# A minibinder against poly [ADP-ribose] polymerase

The binder covers a surface of poly [ADP-ribose] polymerase made of an exposed strand edge, a neighboring patch of nonpolar side chains, and a loop leading into a helix.

Target sequence: MEARLGRTNIEETLFHGTDEQTCDKINKFGFNRSFCGKNATAYGNGTYFAVNANYSARPQYAKPNAYGVRHMYLTKVLVGDYIRGNHGMITPPNKPSHPDQQYDCVVDNVNQPGIYVIFHDAQAYPEYLIKFQ

Starting binder, 74 residues: MTTLEIALQILADFYSEKNGGSKASAIEYLEEMLEKGKIEYEVNEDGSFTIYPKDLDGDPDLPDIKLFVEKVPR

Predicted structure:
Amino acid sequence: MEARLGRTNIEETLFHGTDEQTCDKINKFGFNRSFCGKNATAYGNGTYFAVNANYSARPQYAKPNAYGVRHMYLTKVLVGDYIRGNHGMITPPNKPSHPDQQYDCVVDNVNQPGIYVIFHDAQAYPEYLIKFQ
Amino acid sequence: MTTLEIALQILADFYSEKNGGSKASAIEYLEEMLEKGKIEYEVNEDGSFTIYPKDLDGDPDLPDIKLFVEKVPR
Repeated sequence: MEARLGRTNIEETLFHGTDEQTCDKINKFGFNRSFCGKNATAYGNGTYFAVNANYSARPQYAKPNAYGVRHMYLTKVLVGDYIRGNHGMITPPNKPSHPDQQYDCVVDNVNQPGIYVIFHDAQAYPEYLIKFQ
Repeated sequence: MTTLEIALQILADFYSEKNGGSKASAIEYLEEMLEKGKIEYEVNEDGSFTIYPKDLDGDPDLPDIKLFVEKVPR
């Protein structure tokens, strides 16, 4: 069987830690750069998802509520083709070989991504909400 | 995906961060330990889930994890 470029969707199951108030918005509206991704800028101004639950579970991302409960989403993300992100990016760059095509997202490390940054809300679908202490 | 599977994903991240190696290798190891009865878990009355990795190779640094998982409605 042969995989064909452009016909294979690359999908990952990734974590997104957030505070309780943002959970209400995500449950109602889905992910949105205007309220989900404004805290991190190292790889661009998108919504950040982590491969490693430990990263997303950190209190600076999964801020505890008054009862000490933290929240994170397990999210299906269409990651597609990716390249390393840079500070200040508001959209993925164009592909060098195909300038009419953009990368689908950006990452922290192309060889072993730990963080994916999504710039289009429809690329991320929240599947499960995890409440933990 | 089941709550147990989600708990194992989270525990695998803790394991691989602490001990090195890939998440895939950590998942295989933890699934083996679950089959051997080295990991205990319970579904609590309130619907939450607790997993207890305390007997894994004598590694006291792996935390007990209590979580409540809700499917996000469309």

The binder's third strand and the loop after it form backbone hydrogen bonds with target Glu127, Leu129 and Lys131. Its first helix lies alongside, reaching from target Leu74 and Tyr128 past Phe15 to Asn54.

All structures and binding outcomes here come from computation rather than measurement. Each mutant of the binder is compared with the parent, the best design so far, and its mutations carry forward only if it ranks higher.

## Trp1, Gln66 and Tyr67

This mutant has tryptophan in place of Met1, glutamine in place of Lys66 and tyrosine in place of Leu67. Met1 touches and hydrogen-bonds to target Tyr128, Lys66 grazes the target strand, and Leu67 rests on target Ile130.

The mutations are predicted to leave the binder less able to bind. Tyr67 adds target Phe132 and Gln66 stays peripheral, but Trp1 trades target Tyr128 for Leu74, and binder Ile6 loses target Ile130. Those losses may outweigh the gains.

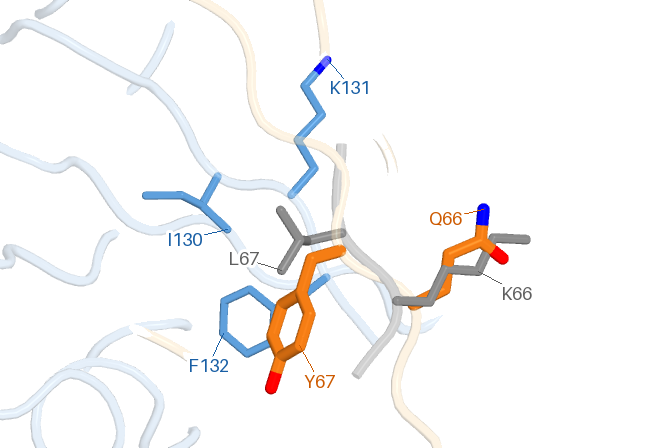
Tyrosine in place of Leu67 and glutamine in place of Lys66, with old side chains gray, new ones orange, and target Ile130, Lys131 and Phe132 blue. Here and below, any dashes link polar atoms that lie close in one sampled model; the text follows the consensus of the predictions, so the two can differ.

## Glu71

Here the binder has glutamate in place of Lys71, a strand residue lying against target Tyr128.

The predicted effect is to improve binding, and this mutant becomes the parent. Glu71 touches the same tyrosine, so its contacts do not explain the gain.

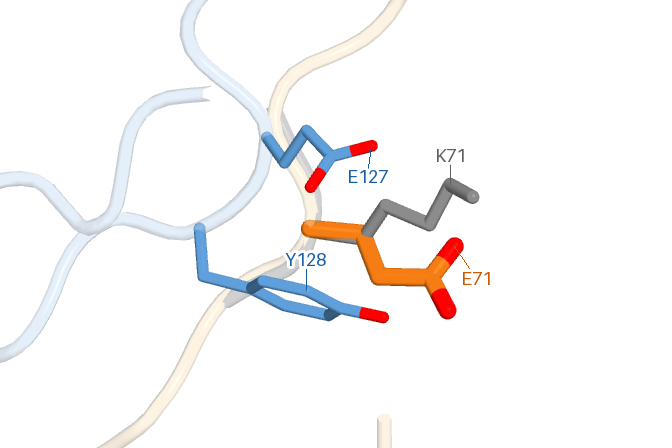
Glutamate in place of Lys71, beside target Glu127 and Tyr128.

## Arg14, Met69 and Ile72

Next come arginine in place of Phe14, methionine in place of Val69 and isoleucine in place of Val72. Phe14 touches target Asn54, Val69 meets target Tyr128, and Val72 sits among target Tyr73 and Pro126 through Tyr128.

Here the computed call is that binding is down. Met69 adds target Ile130 and Ile72 adds target Leu129, but Arg14 lands near target Arg70. Charge repulsion is a plausible cause, though it is not tested alone.

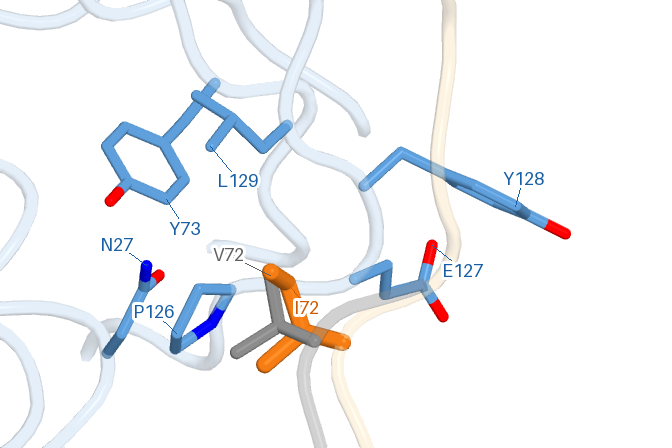
Isoleucine in place of Val72, with target Tyr73 and Pro126 through Leu129.

## Gln13

Consider glutamine in place of Asp13. This first-helix aspartate nestles against target Asn52 and Ala53 and hydrogen-bonds to the Ala53 backbone.

The mutant is expected to be far less able to bind. Gln13 touches only target Asn54, and the hydrogen bond is gone. A carboxylate suits the free backbone amides at the start of a helix, and a neutral amide probably substitutes poorly.

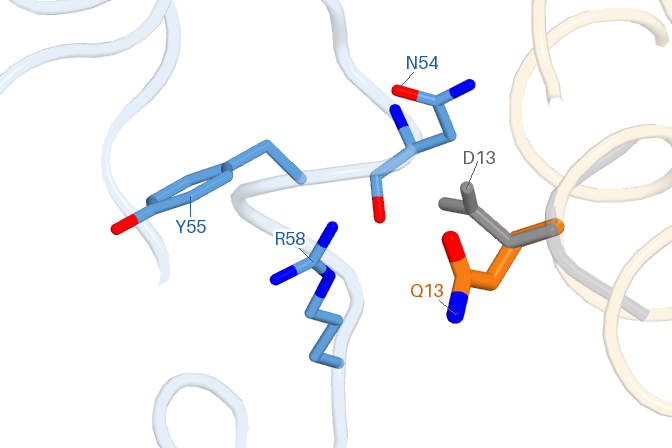
Glutamine in place of Asp13 near target Asn54, Tyr55 and Arg58, with the old binder overlaid on the new pose.

## Tyr14, His17 and Tyr71

This mutant combines tyrosine in place of Phe14, histidine in place of Glu17 and tyrosine in place of Glu71. Phe14 touches target Asn54, Glu17 hydrogen-bonds to it, and Glu71 lies on target Tyr128.

The modelled effect is to reduce binding. Both tyrosines keep the old contacts, while His17 only brushes target Asn54 and binder Ile10 loses target Ile130. A less snug first helix may be responsible.

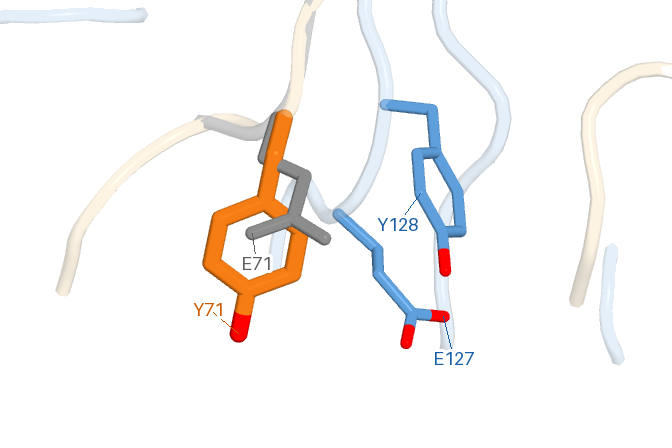
Tyrosine in place of Glu71, beside target Glu127 and Tyr128.

## Leu10

Now take leucine in place of Ile10, which reaches from the first helix to target Phe15, Ala53, Met72 and Ile130.

The prediction is that binding is sharply down. Leu10 merely skims the first three of these. Leucine branches one carbon farther from the backbone than isoleucine, so shape probably matters here as well as hydrophobicity.

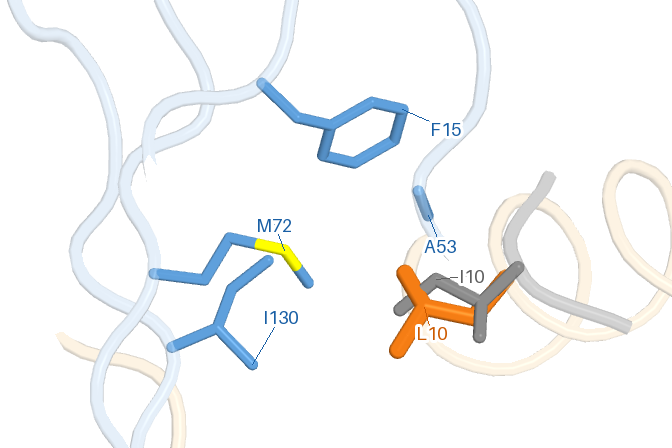
Leucine in place of Ile10, facing target Phe15, Ala53, Met72 and Ile130.

## Glu13, Tyr68 and Ile72

The mutations are glutamate in place of Asp13, tyrosine in place of Phe68 and isoleucine in place of Val72. Asp13 bonds to the target Ala53 backbone, while Phe68 and Val72 pair with target Lys131 and Glu127, respectively.

The mutant is predicted to be about as able to bind as the parent, which stays. Glu13 bonds to the backbone of target Ala53 and Asn54, both pairings persist, and Ile72 adds target Leu129. These conservative changes appear to preserve the existing chemistry.

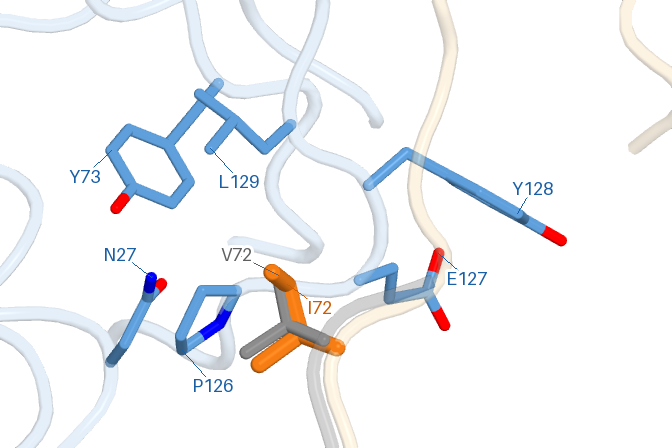
Isoleucine in place of Val72, among target Tyr73 and Pro126 through Leu129.

## Lys6

This mutant carries lysine in place of Ile6, a first-helix residue seated on target Leu74, Tyr128 and Ile130.

The computed effect is to reduce binding greatly. The complex cannot be modelled reliably, so there are no new contacts to read. Burying a charge in this nonpolar patch is the likely cost.

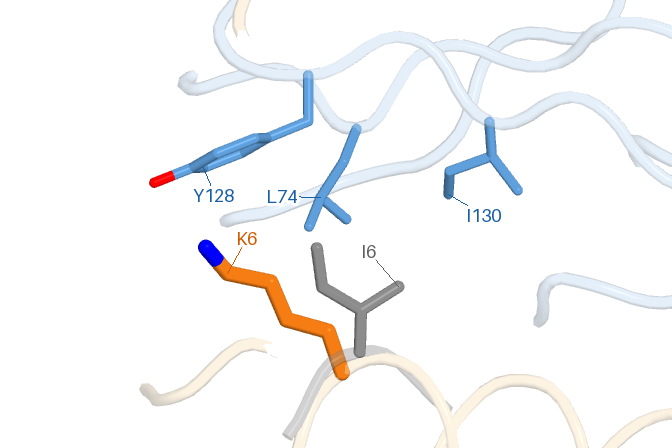
Lysine in place of Ile6, with target Leu74, Tyr128 and Ile130.

## Leu23

The second helix receives leucine in place of Lys23, which hydrogen-bonds to the backbone of target Val51.

The modelled verdict is that binding is down. Leu23 makes no lasting target contact. Its side chain cannot donate a hydrogen bond, which probably explains the loss.

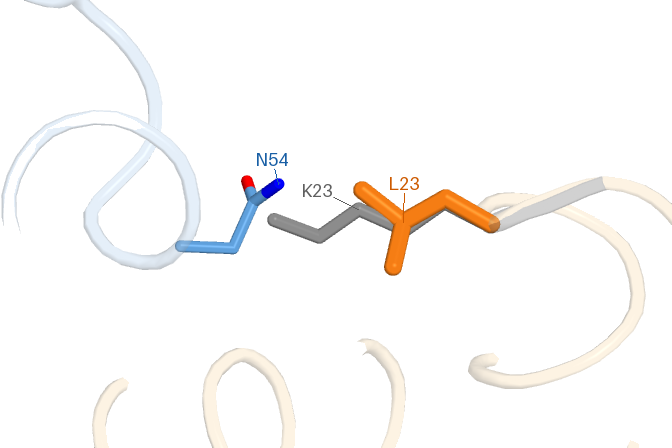
Leucine in place of Lys23 near target Asn54, with the old binder overlaid on the new pose.

## Pro67, Met69 and Ser71

The third strand takes proline in place of Leu67, methionine in place of Val69 and serine in place of Glu71. Leu67 touches target Ile130, and the other two touch target Tyr128.

Together they are expected to leave the binder far less able to bind. No dependable pose emerges. Proline lacks an amide hydrogen and may distort the pairing strand, although its effect is not isolated.

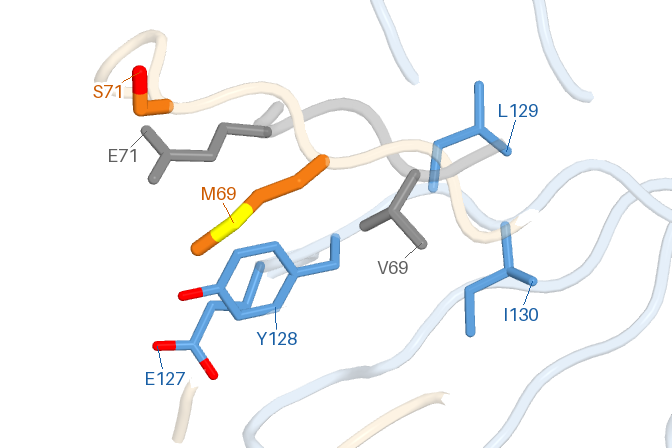
Methionine in place of Val69 and serine in place of Glu71, along target Glu127 through Ile130.

## Asn1, Tyr6 and Val10

Here we have asparagine in place of Met1, tyrosine in place of Ile6 and valine in place of Ile10. Met1 and Ile6 cover target Leu74 and Tyr128, and both isoleucines reach target Ile130.

Their predicted effect is to reduce binding. Asn1 has no stable partner, Tyr6 keeps target Leu74 and Tyr128, and Val10 keeps only target Phe15 and Ala53. Thinner coverage of the nonpolar patch, including target Ile130, may be the cause.

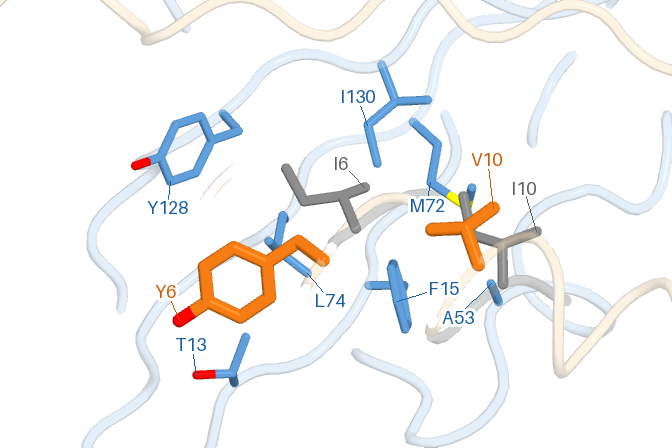
Valine in place of Ile10 and tyrosine in place of Ile6, with target Phe15, Ala53, Leu74, Tyr128 and Ile130.

## Glu13 and Lys39

This mutant pairs glutamate in place of Asp13 with lysine in place of Ile39. Asp13 sits against target Asn52 and Ala53, whereas Ile39, in a loop, has no regular target contact.

The computed call is that binding is down. Glu13 again bonds to the target backbone and Lys39 stays unengaged, while binder Met1 and Ile6 lose some packing and Thr3 and Phe14 gain some. These mixed shifts give no clear explanation.

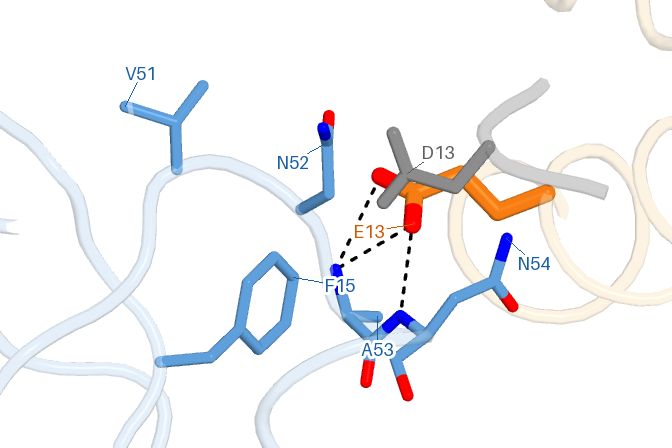
Glutamate in place of Asp13, beside target Phe15 and Val51 through Asn54.

## Met23

Next is methionine in place of Lys23, the hydrogen-bond donor to the target Val51 backbone.

The mutation is predicted to leave the binder less able to bind. Met23 leans on target Asn54, but the hydrogen bond is absent, as with leucine. The added packing apparently does not compensate.

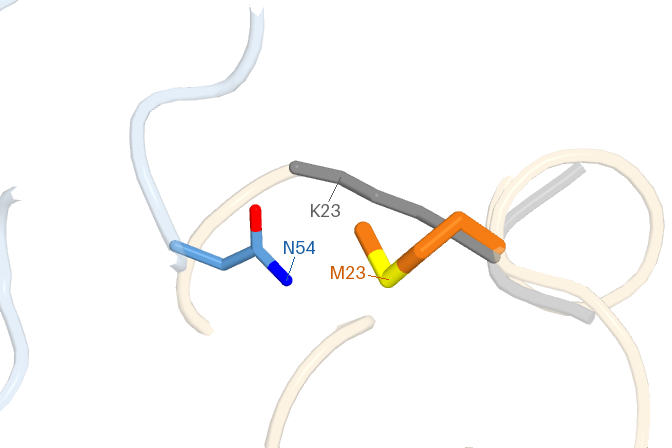
Methionine in place of Lys23 near target Asn54, with the old binder overlaid on the new pose.

## Val10 and Val16

The first helix takes valine in place of Ile10 and valine in place of Ser16. Ile10 touches target Phe15, Ala53, Met72 and Ile130, while Ser16 has no consistent target partner.

The modelled effect is to improve binding, making this the parent. Val10 keeps all those contacts except Ile130, and Val16 stays unengaged. Binder Thr3 gains target Tyr128, and binder Phe14 gains target Ala57. Valine shares isoleucine's branching and may let the helix settle differently, but neither mutation can be credited alone.

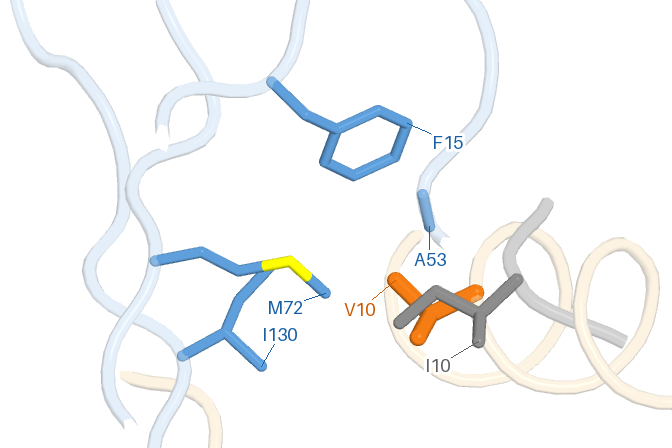
Valine in place of Ile10, facing target Phe15, Ala53, Met72 and Ile130.

## Ser17

Consider serine in place of Glu17, which in this parent rests against target Asn54.

The prediction is that binding is essentially flat, so the parent stays. Ser17 keeps the contact and adds a hydrogen bond to it. Such a bond may gain little over one made with water.

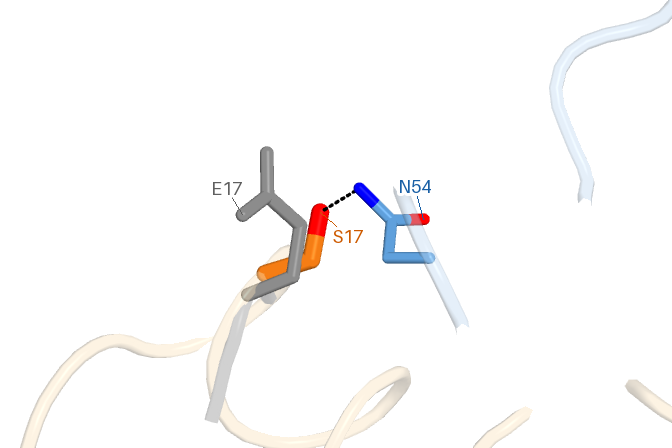
Serine in place of Glu17, beside target Asn54.

## Met17, Tyr30 and Lys71

This mutant has methionine in place of Glu17, tyrosine in place of Leu30 and lysine in place of Glu71. Glu17 touches target Asn54, Glu71 touches target Tyr128, and Leu30, in the second helix, has no lasting target contact.

The mutations are expected to leave the binder better able to bind, and all are kept. Met17 and Lys71 retain those partners and Tyr30 finds none, while binder Phe14 adds target Ala53 and binder Leu67 regains target Ile130. Since glutamate earlier outranked lysine at position 71, the gain may come from the other two mutations or from the changed context.

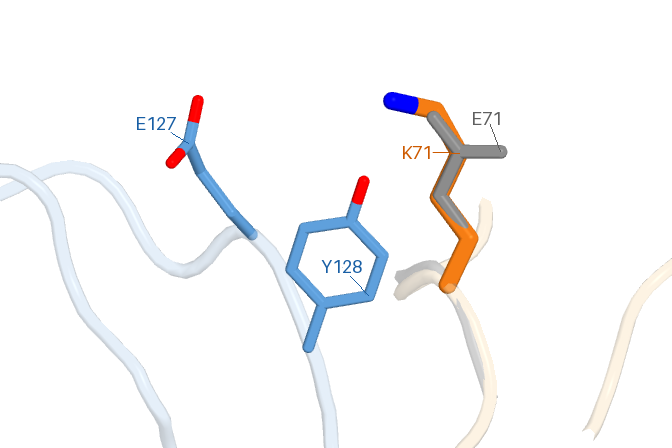
Lysine in place of Glu71, beside target Glu127 and Tyr128.

## The resulting design

That last mutant is the best overall and is predicted to bind far better than the start, with a confidently modelled interface. It carries Val10, Val16, Met17 and Tyr30, with position 71 back to lysine.

Final sequence: MTTLEIALQVLADFYVMKNGGSKASAIEYYEEMLEKGKIEYEVNEDGSFTIYPKDLDGDPDLPDIKLFVEKVPR

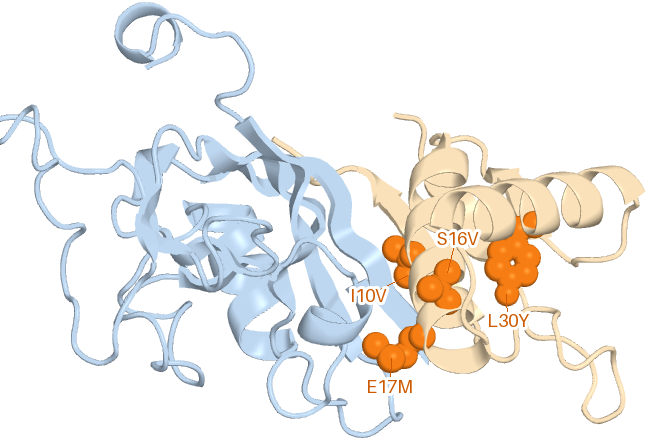
The whole final complex, with the target pale blue, the binder pale orange and side chains that differ from the start as orange spheres.

## What this target wants

The predictions favor a regular binder strand paired with target Glu127 through Gln133, with nonpolar side chains at binder positions 67, 69 and 72. Beside it, they favor a helix offering isoleucine at position 6 and a beta-branched residue, valine or isoleucine, at position 10.

Near target Val51 through Asn54, they favor a carboxylate at binder position 13 and lysine at 23, both bonding to the target backbone, with phenylalanine retained at 14. Binder positions 17 and 71 appear more permissive.

The clearest things to avoid in the binder are lysine at 6, leucine at 10, glutamine at 13 and a nonpolar residue at 23. On the weaker evidence of combined mutations, the predictions also disfavor arginine at 14, replacing Met1, and proline in the pairing strand.